The target, a defensin-like cysteine-rich peptide from asterids: MQTKYIFALMVLLVLALSSHDANGSLCRSPSQKFKGPCFSDSNCQSVCEGEGFTGGECEGFRRRCFCSKPC

The starting antibody Fv, VH followed by VL: VH: EVQLVESGGGLVQPGRSLRLSCAASGFTFSSYIMHWVRQAPGKGLEWVSGIMKSGNKGGYADSVKGRFTISRDNAKNSLYLQMNSLRAEDTALYYCAKPLGPSSKSGGIFGVWGQGTMVTVSS VL: DIQMTQSPSSVSASVGDRVTITCRATQGIINKLAWYQQKPGKAPKLLIYAASTLQSGVPSRFSGSGSGTDFTLTISSLQPEDFATYYCQQTFIGYFTFGGGTKVEIK

Folding the sequences together gives this model.
């Protein structure tokens, strides 16, 4: 096995193990139905799933619920 | 043993200010979202405010928004409520409340309550 | 905000009776509901969370049920120490709101 293939495979594996690409494909928006301060990520996610998103979490200085989905 | 001890209540005239304190012990205070809940004499429970673990602003009930400020000092295991422009309608027993667990999953479930500190706003 | 409506506002019952208290939310809250007991002169005590999960140390005669908008607290066999006011609370969205309370009186 040539050293060139081993190095190229290691680079591809490092890139595949990076979480950057998975995170870089998410679109986020404020929840339309979660009004007020966000004290629970799981509650936020539940509301966001009802809005057609795949995820949700409490974000920002004011701790608002933001929904996320692949885009 | 988890303990929450409120203080700073009293009798004040309308338009004046008070600062409530809650001394916490028996748990890692800095790991918990903390809340104030009040109960007017002979009435039900009303959530007043909550504050994030790091001391970021949380939220306020509409009845107190713009007049009350929640804060915390994690080094002193203490929660505070600054109450300005007090009204007769703010007369209540004020409780400090701790969530059931440290995670955001239980942030709105009040597992431990103090005994409260009475605030009376009267001419 | 999500409003919580309890009924009845009060009930008188005998020791050993089954007591049922209802709580309704103006919006769906899944199972994000807690029940509290408050005895005169005391702070509230958590009984039930997540609609049906008993808090540690709470007697098994207390039970909760429901989801969505309609929830029930049941005391299967009322005891003298159950004289108290009971409150529901939605734990779902950050402006947490409580029901108006139900006073349970022992005959």
């Amino acid at each position: 096995m040539q050293t060139k293939y081993i190095f190229a495979l290691m680079v591809l594996l490092v890139l595949a193990l990076s979480s950057h690409d998975a995170n870089g494909s998410l679109c986020r928006s404020p929840s339309q139905k979660f009004k007020g301060p966000c004290f629970s990520d799981s509650n936020c996610q539940s509301v966001c799933e009802g809005e057609g998103f795949t995820g949700g979490e409490c974000e920002g200085f004011r701790r608002r619920c933001f929904c996320s989905k692949p885009c | 043993e988890v303990q929450l001890v409120e203080s700073g209540g009293g009798l004040v005239q309308p338009g004046r200010s008070l600062r409530l304190s809650c001394a916490a012990s028996g748990f890692t205070f800095s790991s918990y979202i903390m809340h104030w809940v009040r109960q007017a004499p002979g009435k039900g429970l009303e959530w007043v405010s909550g504050i994030m673990k790091s001391g970021n602003k949380g939220g306020y009930a509409d009845s107190v928004k713009g007049r009350f400020t929640i804060s915390r000092d994690n080094a002193k295991n203490s929660l505070y409520l600054q109450m300005n422009s007090l009204r007769a309608e703010d007369t209540a027993l004020y409780y400090c409340a701790k969530p059931l667990g440290p995670s955001s999953k239980s942030g709105g479930i009040f597992g431990v309550w103090g005994q409260g500190t009475m605030v009376t706003v009267s001419s | 905000d999500i409003q919580m409506t309890q009924s009845p506002s009060s009930v008188s019952a005998s020791v050993g009776d089954r007591v049922t208290i209802t709580c309704r939310a103006t919006q769906g809250i899944i199972n994000k509901l807690a029940w509290y007991q408050q005895k005169p002169g005391k702070a509230p005590k958590l009984l039930i969370y997540a609609a049906s999960t008993l808090q540690s140390g709470v007697p098994s005669r207390f039970s909760g049920s429901g989801s969505g908008t309609d929830f029930t607290l049941t005391i299967s066999s009322l005891q003298p120490e159950d004289f108290a006011t009971y409150y529901c609370q939605q734990t779902f969205i950050g402006y947490f709101t409580f029901g108006g309370g139900t006073k349970v009186e022992i005959k």

The site of interest on the target takes in a loop running from K33 through G36, P37 and F39 to S40, a helical stretch with D41, S42, N43, S46 and V47, and a second loop bearing F61 and R63. Numbering runs sequentially along each chain and follows no antibody scheme. Binder residues are labelled VH or VL, and unlabelled residues belong to the target. None of these binders has been made or assayed, so every structure and outcome is a prediction.

Each step edits the reference, meaning the best design so far. At first this is the starting Fv, which cannot be placed on the target with confidence.

Step 1, VL G94R/F96G, is predicted to weaken binding. It adds a long cationic side chain to CDR-L3 and removes an aromatic ring nearby. With no reliable pose before or after, contacts cannot explain the loss, and the pair is dropped.

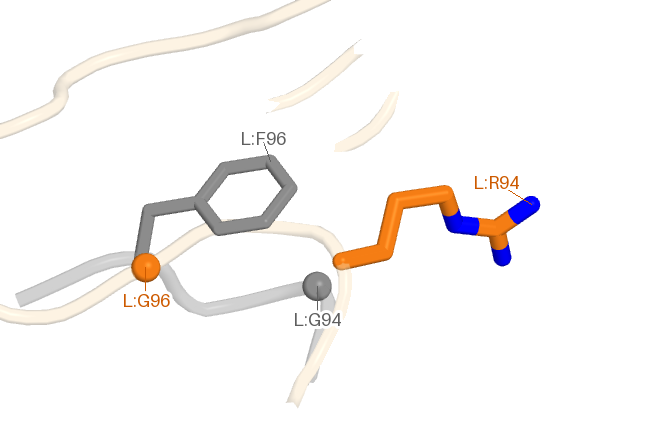
VL G94R/F96G, with the old binder laid onto the new pose, old side chains gray and new ones orange; target residues, blue in these close-ups, are too distant to appear. The close-ups each come from a single predicted structure, whose polar contacts are dashed; the text goes by what most predictions agree on, which may be fewer bonds.

In step 2, VL Y95P is predicted to be harmful. Proline restricts the CDR-L3 backbone, but the pose remains uncertain and offers no explanation. The reference stands.

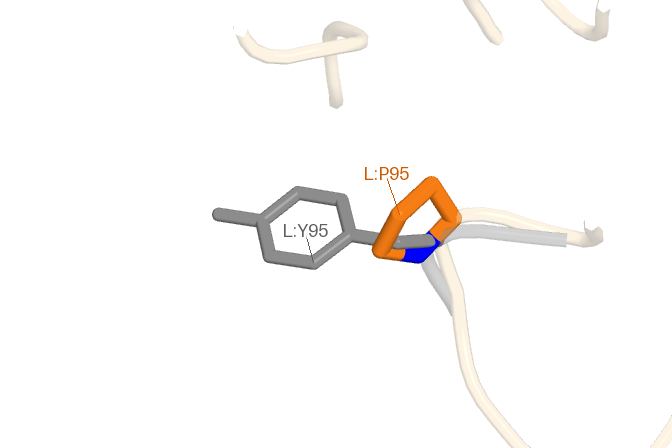
VL Y95P, with the old binder laid onto the new pose and no target residue in range.

Step 3 tries VH I33L/S104F, which is also predicted to weaken binding. One edit moves a side-chain branch in CDR-H1, and the other swaps a hydroxyl for a ring in CDR-H3. No dependable interface emerges, and neither is kept.

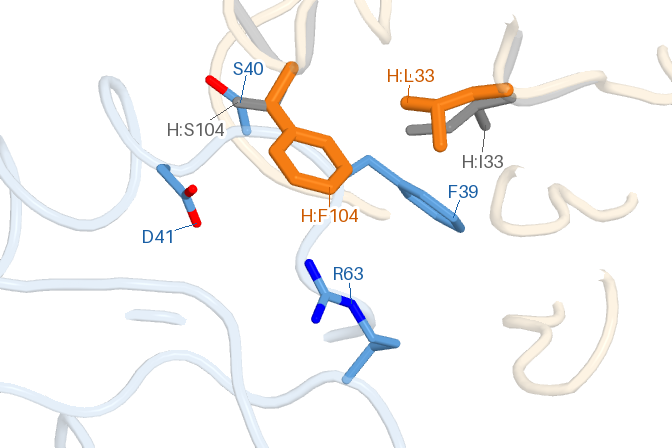
VH I33L/S104F with target F39, S40, D41 and R63.

VL F96W, in step 4, is predicted to be harmful. The larger ring in CDR-L3 leaves the placement unresolved, so the phenylalanine stays.

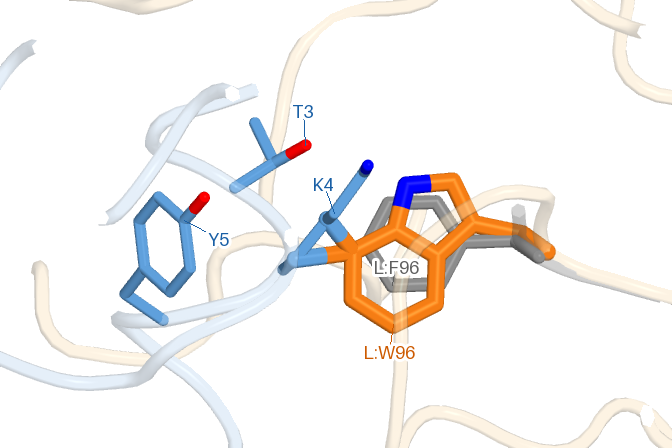
VL F96W near target T3, K4 and Y5, with the old binder laid onto the new pose.

For step 5 the edit is VL T91S, predicted to leave binding about unchanged. This CDR-L3 position keeps its hydroxyl and loses a methyl group. The pose is still uncertain, and the starting Fv remains the reference.

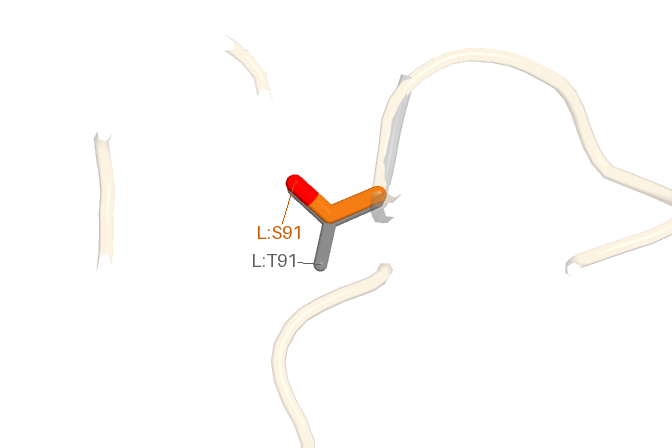
VL T91S, with no target residue close enough to draw.

Step 6, VH G107A, is predicted to strengthen binding greatly. A credible pose now appears, with the new methyl group in CDR-H3 resting against F39. Alanine supplies a small nonpolar surface for that ring, and it may also steady the loop, since it permits fewer backbone conformations than glycine. This design becomes the reference.

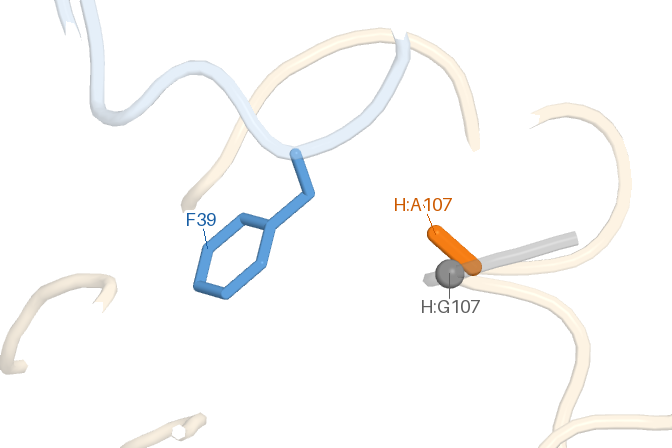
VH G107A beside target F39.

Step 7 combines VH S104D/VL Y95P and is predicted to be helpful. VH S104 already lies against S40 and hydrogen-bonds to it through its backbone. Aspartate keeps both contacts and adds hydrogen bonds to the side chains of S40 and S42 and the backbone of D41 and S42. A carboxylate suits the start of a helix, where backbone NH groups lack partners, and this may outweigh the like charge of nearby D41.

Meanwhile VL Y95, which lies against G36 and P37, gives way to a proline that only grazes P37. The new hydrogen bonds are a tempting explanation, but aspartate is not tried alone, and step 2 tested proline in a design without a settled pose. Both edits enter the reference and share the credit.

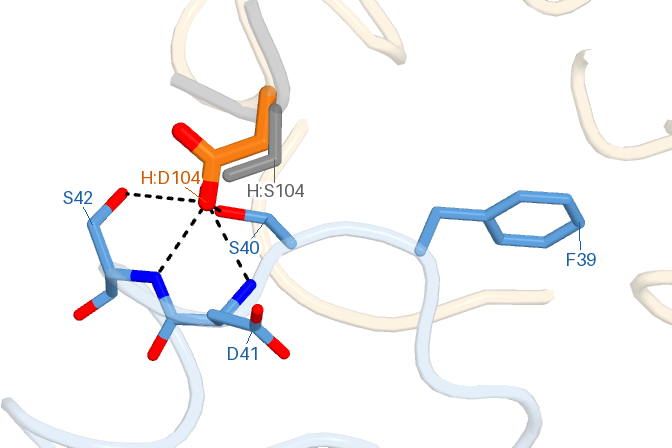
VH S104D with target F39, S40, D41 and S42.

In step 8, VH G58S is predicted to weaken binding. The CDR-H2 glycine skims P37, F39 and R63, while serine makes equally faint contact with F61, R62 and R63. Elsewhere VH W47 gains contact with P37, and VH K57 comes against R63, bringing positive charges together. VH H35 loses F39 and VL I93 loses G36. Repulsion and lost packing could both contribute, and the edit is discarded.

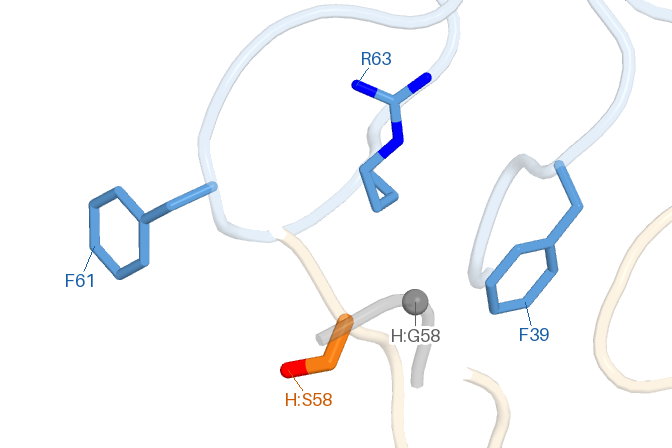
VH G58S with target F39, F61 and R63.

Step 9 makes VL G94T, predicted to be very harmful. The glycine forms a backbone-to-backbone hydrogen bond with P37. With threonine the pose shifts, and the residue instead touches F61 and bonds through its backbone to R63. Contacts of VH H35 with F39, VH M52 with R63 and VL I93 with G36 all disappear. A branched side chain probably cannot fit the close backbone approach, so glycine stays.

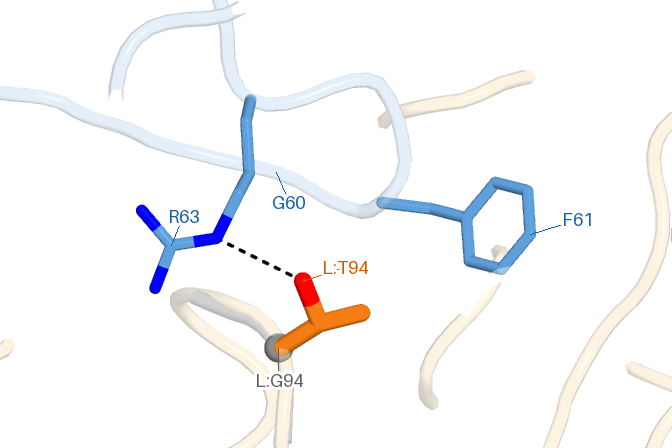
VL G94T near target G60, F61 and R63, with the old binder laid onto the new pose.

The pair in step 10, VH G50W/VL T91I, is predicted to weaken binding severely. In the reference, VH G50 of CDR-H2 just brushes F39, and the backbone of VL T91 hydrogen-bonds to N43. The variant has no trustworthy pose. Tryptophan may crowd F39, though the isoleucine could also be responsible, and both are dropped.

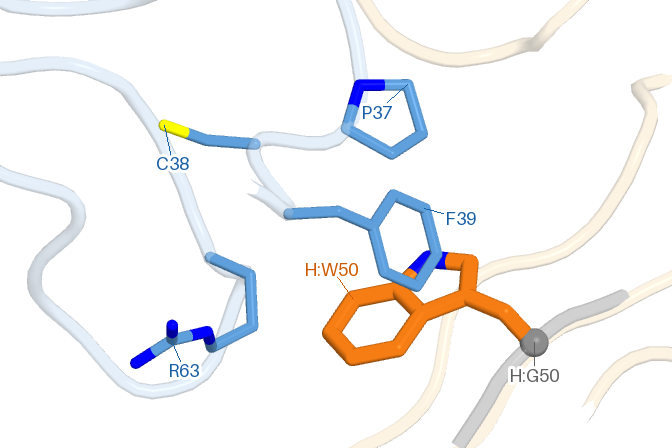
VH G50W near target P37, C38, F39 and R63, with the variant laid onto the earlier design's pose.

VH G59Y, in step 11, is predicted to be very harmful. This CDR-H2 glycine lies at the edge of contact with P37 and F39, and with tyrosine the complex can no longer be placed reliably. Light contact evidently need not mean there is room for a ring. The reference is unchanged.

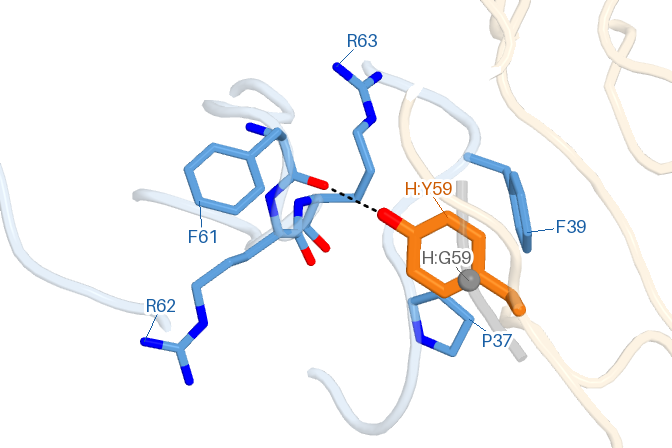
VH G59Y with target P37, F39, F61, R62 and R63.

Step 12, VL F92L, is predicted to strengthen binding. Like phenylalanine, leucine sits against N43 and V47 and hydrogen-bonds to N43 through its backbone. The gains are in CDR-L1, where VL Q27 now bonds to the backbone of K33 and VL I30 meets S46. The smaller hydrophobic side chain may let the light chain settle closer to the target. The edit joins the reference.

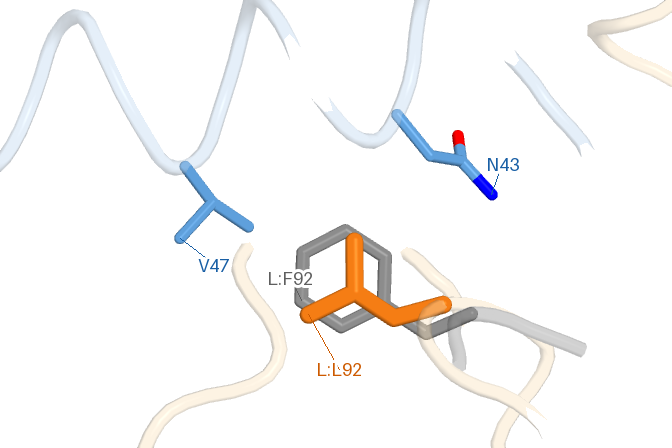
VL F92L with target N43 and V47.

In step 13, VH G59S is predicted to weaken binding. Serine makes fuller contact with P37 and F39 than glycine does, and VH K57 moves against R63, yet the added contact does not pay. A hydroxyl may be poorly accommodated between two nonpolar rings. Together with step 11, this suggests a tight space in which larger side chains cost more. Glycine is retained.

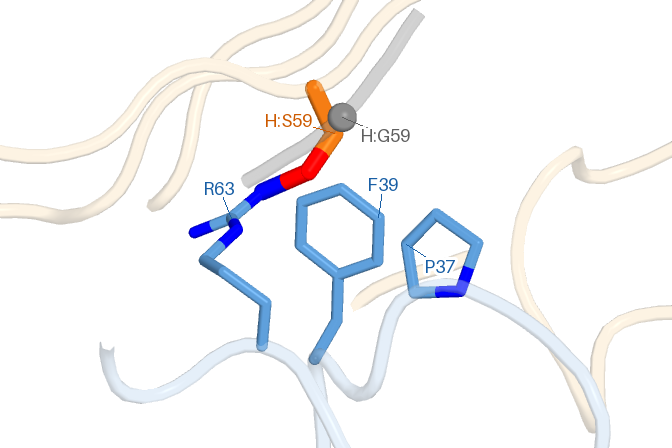
VH G59S with target P37, F39 and R63.

Step 14 introduces VH D104P/VL L92G and is predicted to be very harmful. No reliable pose survives. Proline has neither a carboxylate nor a backbone NH to offer the S40 to S42 stretch, and glycine removes the side chain that covers N43 and V47. Either loss could matter, and the pair is rejected.

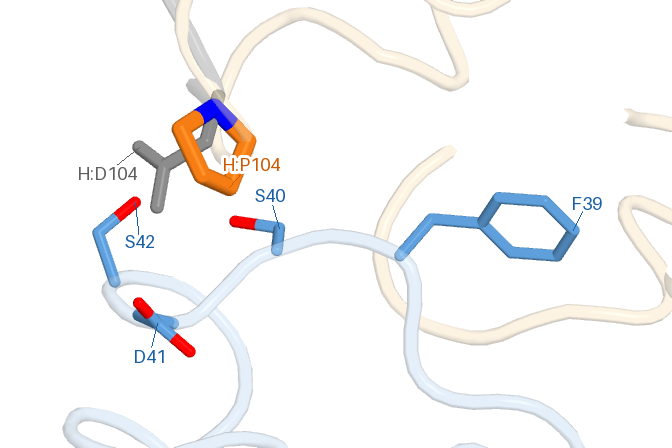
VH D104P near target F39, S40, D41 and S42, with the variant laid onto the earlier design's pose.

With VH K57R/VL L92H, step 15 is predicted to weaken binding sharply. The CDR-H2 lysine only skirts F61 and R63, and arginine holds no consistent target contact. The Fv adopts a different pose, in which histidine leaves N43 and V47 and hydrogen-bonds to the backbone of C58 and G60. A polar ring may suit the V47 patch less well than leucine, but the edits are not separated. Neither is carried forward.

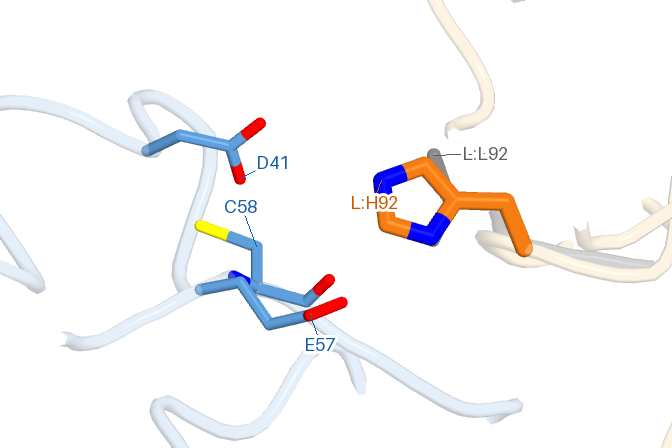
VL L92H near target D41, E57 and C58, with the old binder laid onto the new pose.

Step 16, VH G50K, is predicted to be very harmful. A long charged side chain replaces the glycine next to F39, and the pose becomes unreliable. This time the edit acts alone, so the position itself is sensitive. The reference stands.

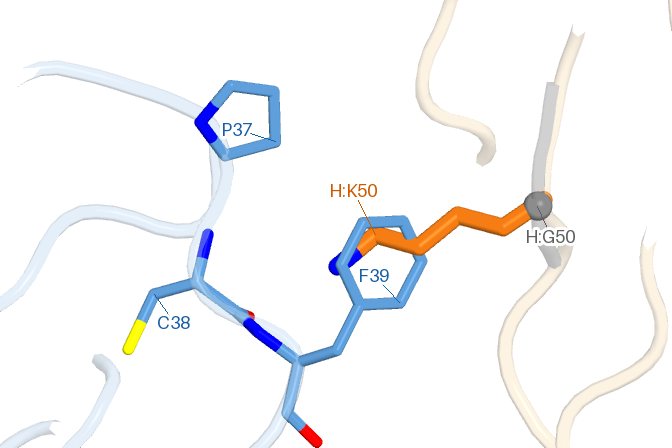
VH G50K near target P37, C38 and F39, with the variant laid onto the earlier design's pose.

In step 17, VH G50D is likewise predicted to weaken binding greatly, and it is not kept. The faint contact with F39 again gives way to an uncertain pose. Since both charges and the tryptophan-containing pair fare badly, lack of room is the simplest shared explanation, perhaps compounded here by burying a charge.

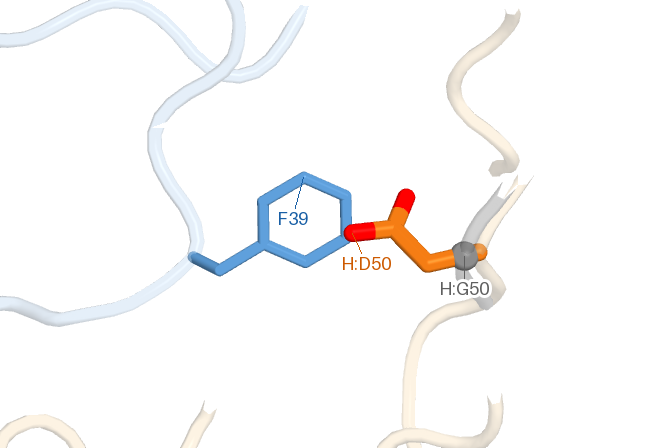
VH G50D near target F39, with the variant laid onto the earlier design's pose.

The best design overall is the one from step 12, carrying VH S104D/G107A and VL F92L/Y95P. It has a confidently modelled interface and is predicted to bind far more strongly than the start.

Its sequence: VH: EVQLVESGGGLVQPGRSLRLSCAASGFTFSSYIMHWVRQAPGKGLEWVSGIMKSGNKGGYADSVKGRFTISRDNAKNSLYLQMNSLRAEDTALYYCAKPLGPSDKSAGIFGVWGQGTMVTVSS VL: DIQMTQSPSSVSASVGDRVTITCRATQGIINKLAWYQQKPGKAPKLLIYAASTLQSGVPSRFSGSGSGTDFTLTISSLQPEDFATYYCQQTLIGPFTFGGGTKVEIK

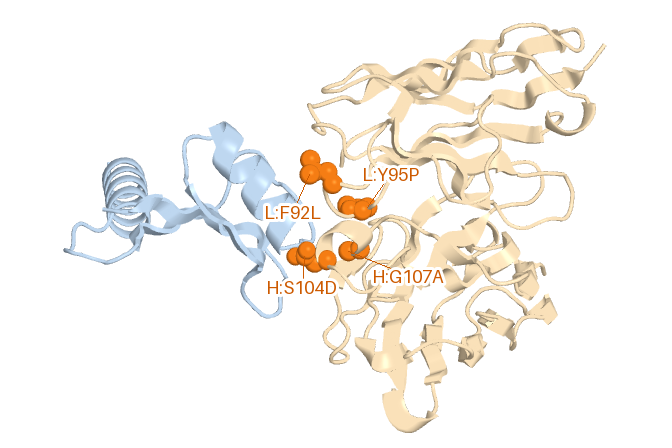
The whole final complex, with the target pale blue, the binder pale orange and side chains that differ from the start as orange spheres.

For this target, the predictions favor a close-fitting, largely nonpolar pocket around F39, built from VH I33, H35, W47, M52 and A107 and VL F96, with VH M52 also reaching R63. Alanine at VH 107 is the clearest single gain. At the start of the helix, they favor a short hydrogen-bond acceptor such as VH D104 facing S40 to S42, although its benefit is seen only together with VL P95.

On the light chain, they favor a medium-sized hydrophobic residue, VL L92, over N43 and V47, with backbone hydrogen bonds from VL T91 and L92 to N43. VL I93 covers F34 and G36, VL G94 pairs with the backbone of P37, and VL Q27 and I30 extend the interface to K33 and S46. They disfavor replacing the glycines at VH 50, 58 and 59 or VL 94, and especially putting charge at VH 50, a ring at VH 59 or a branched side chain at VL 94.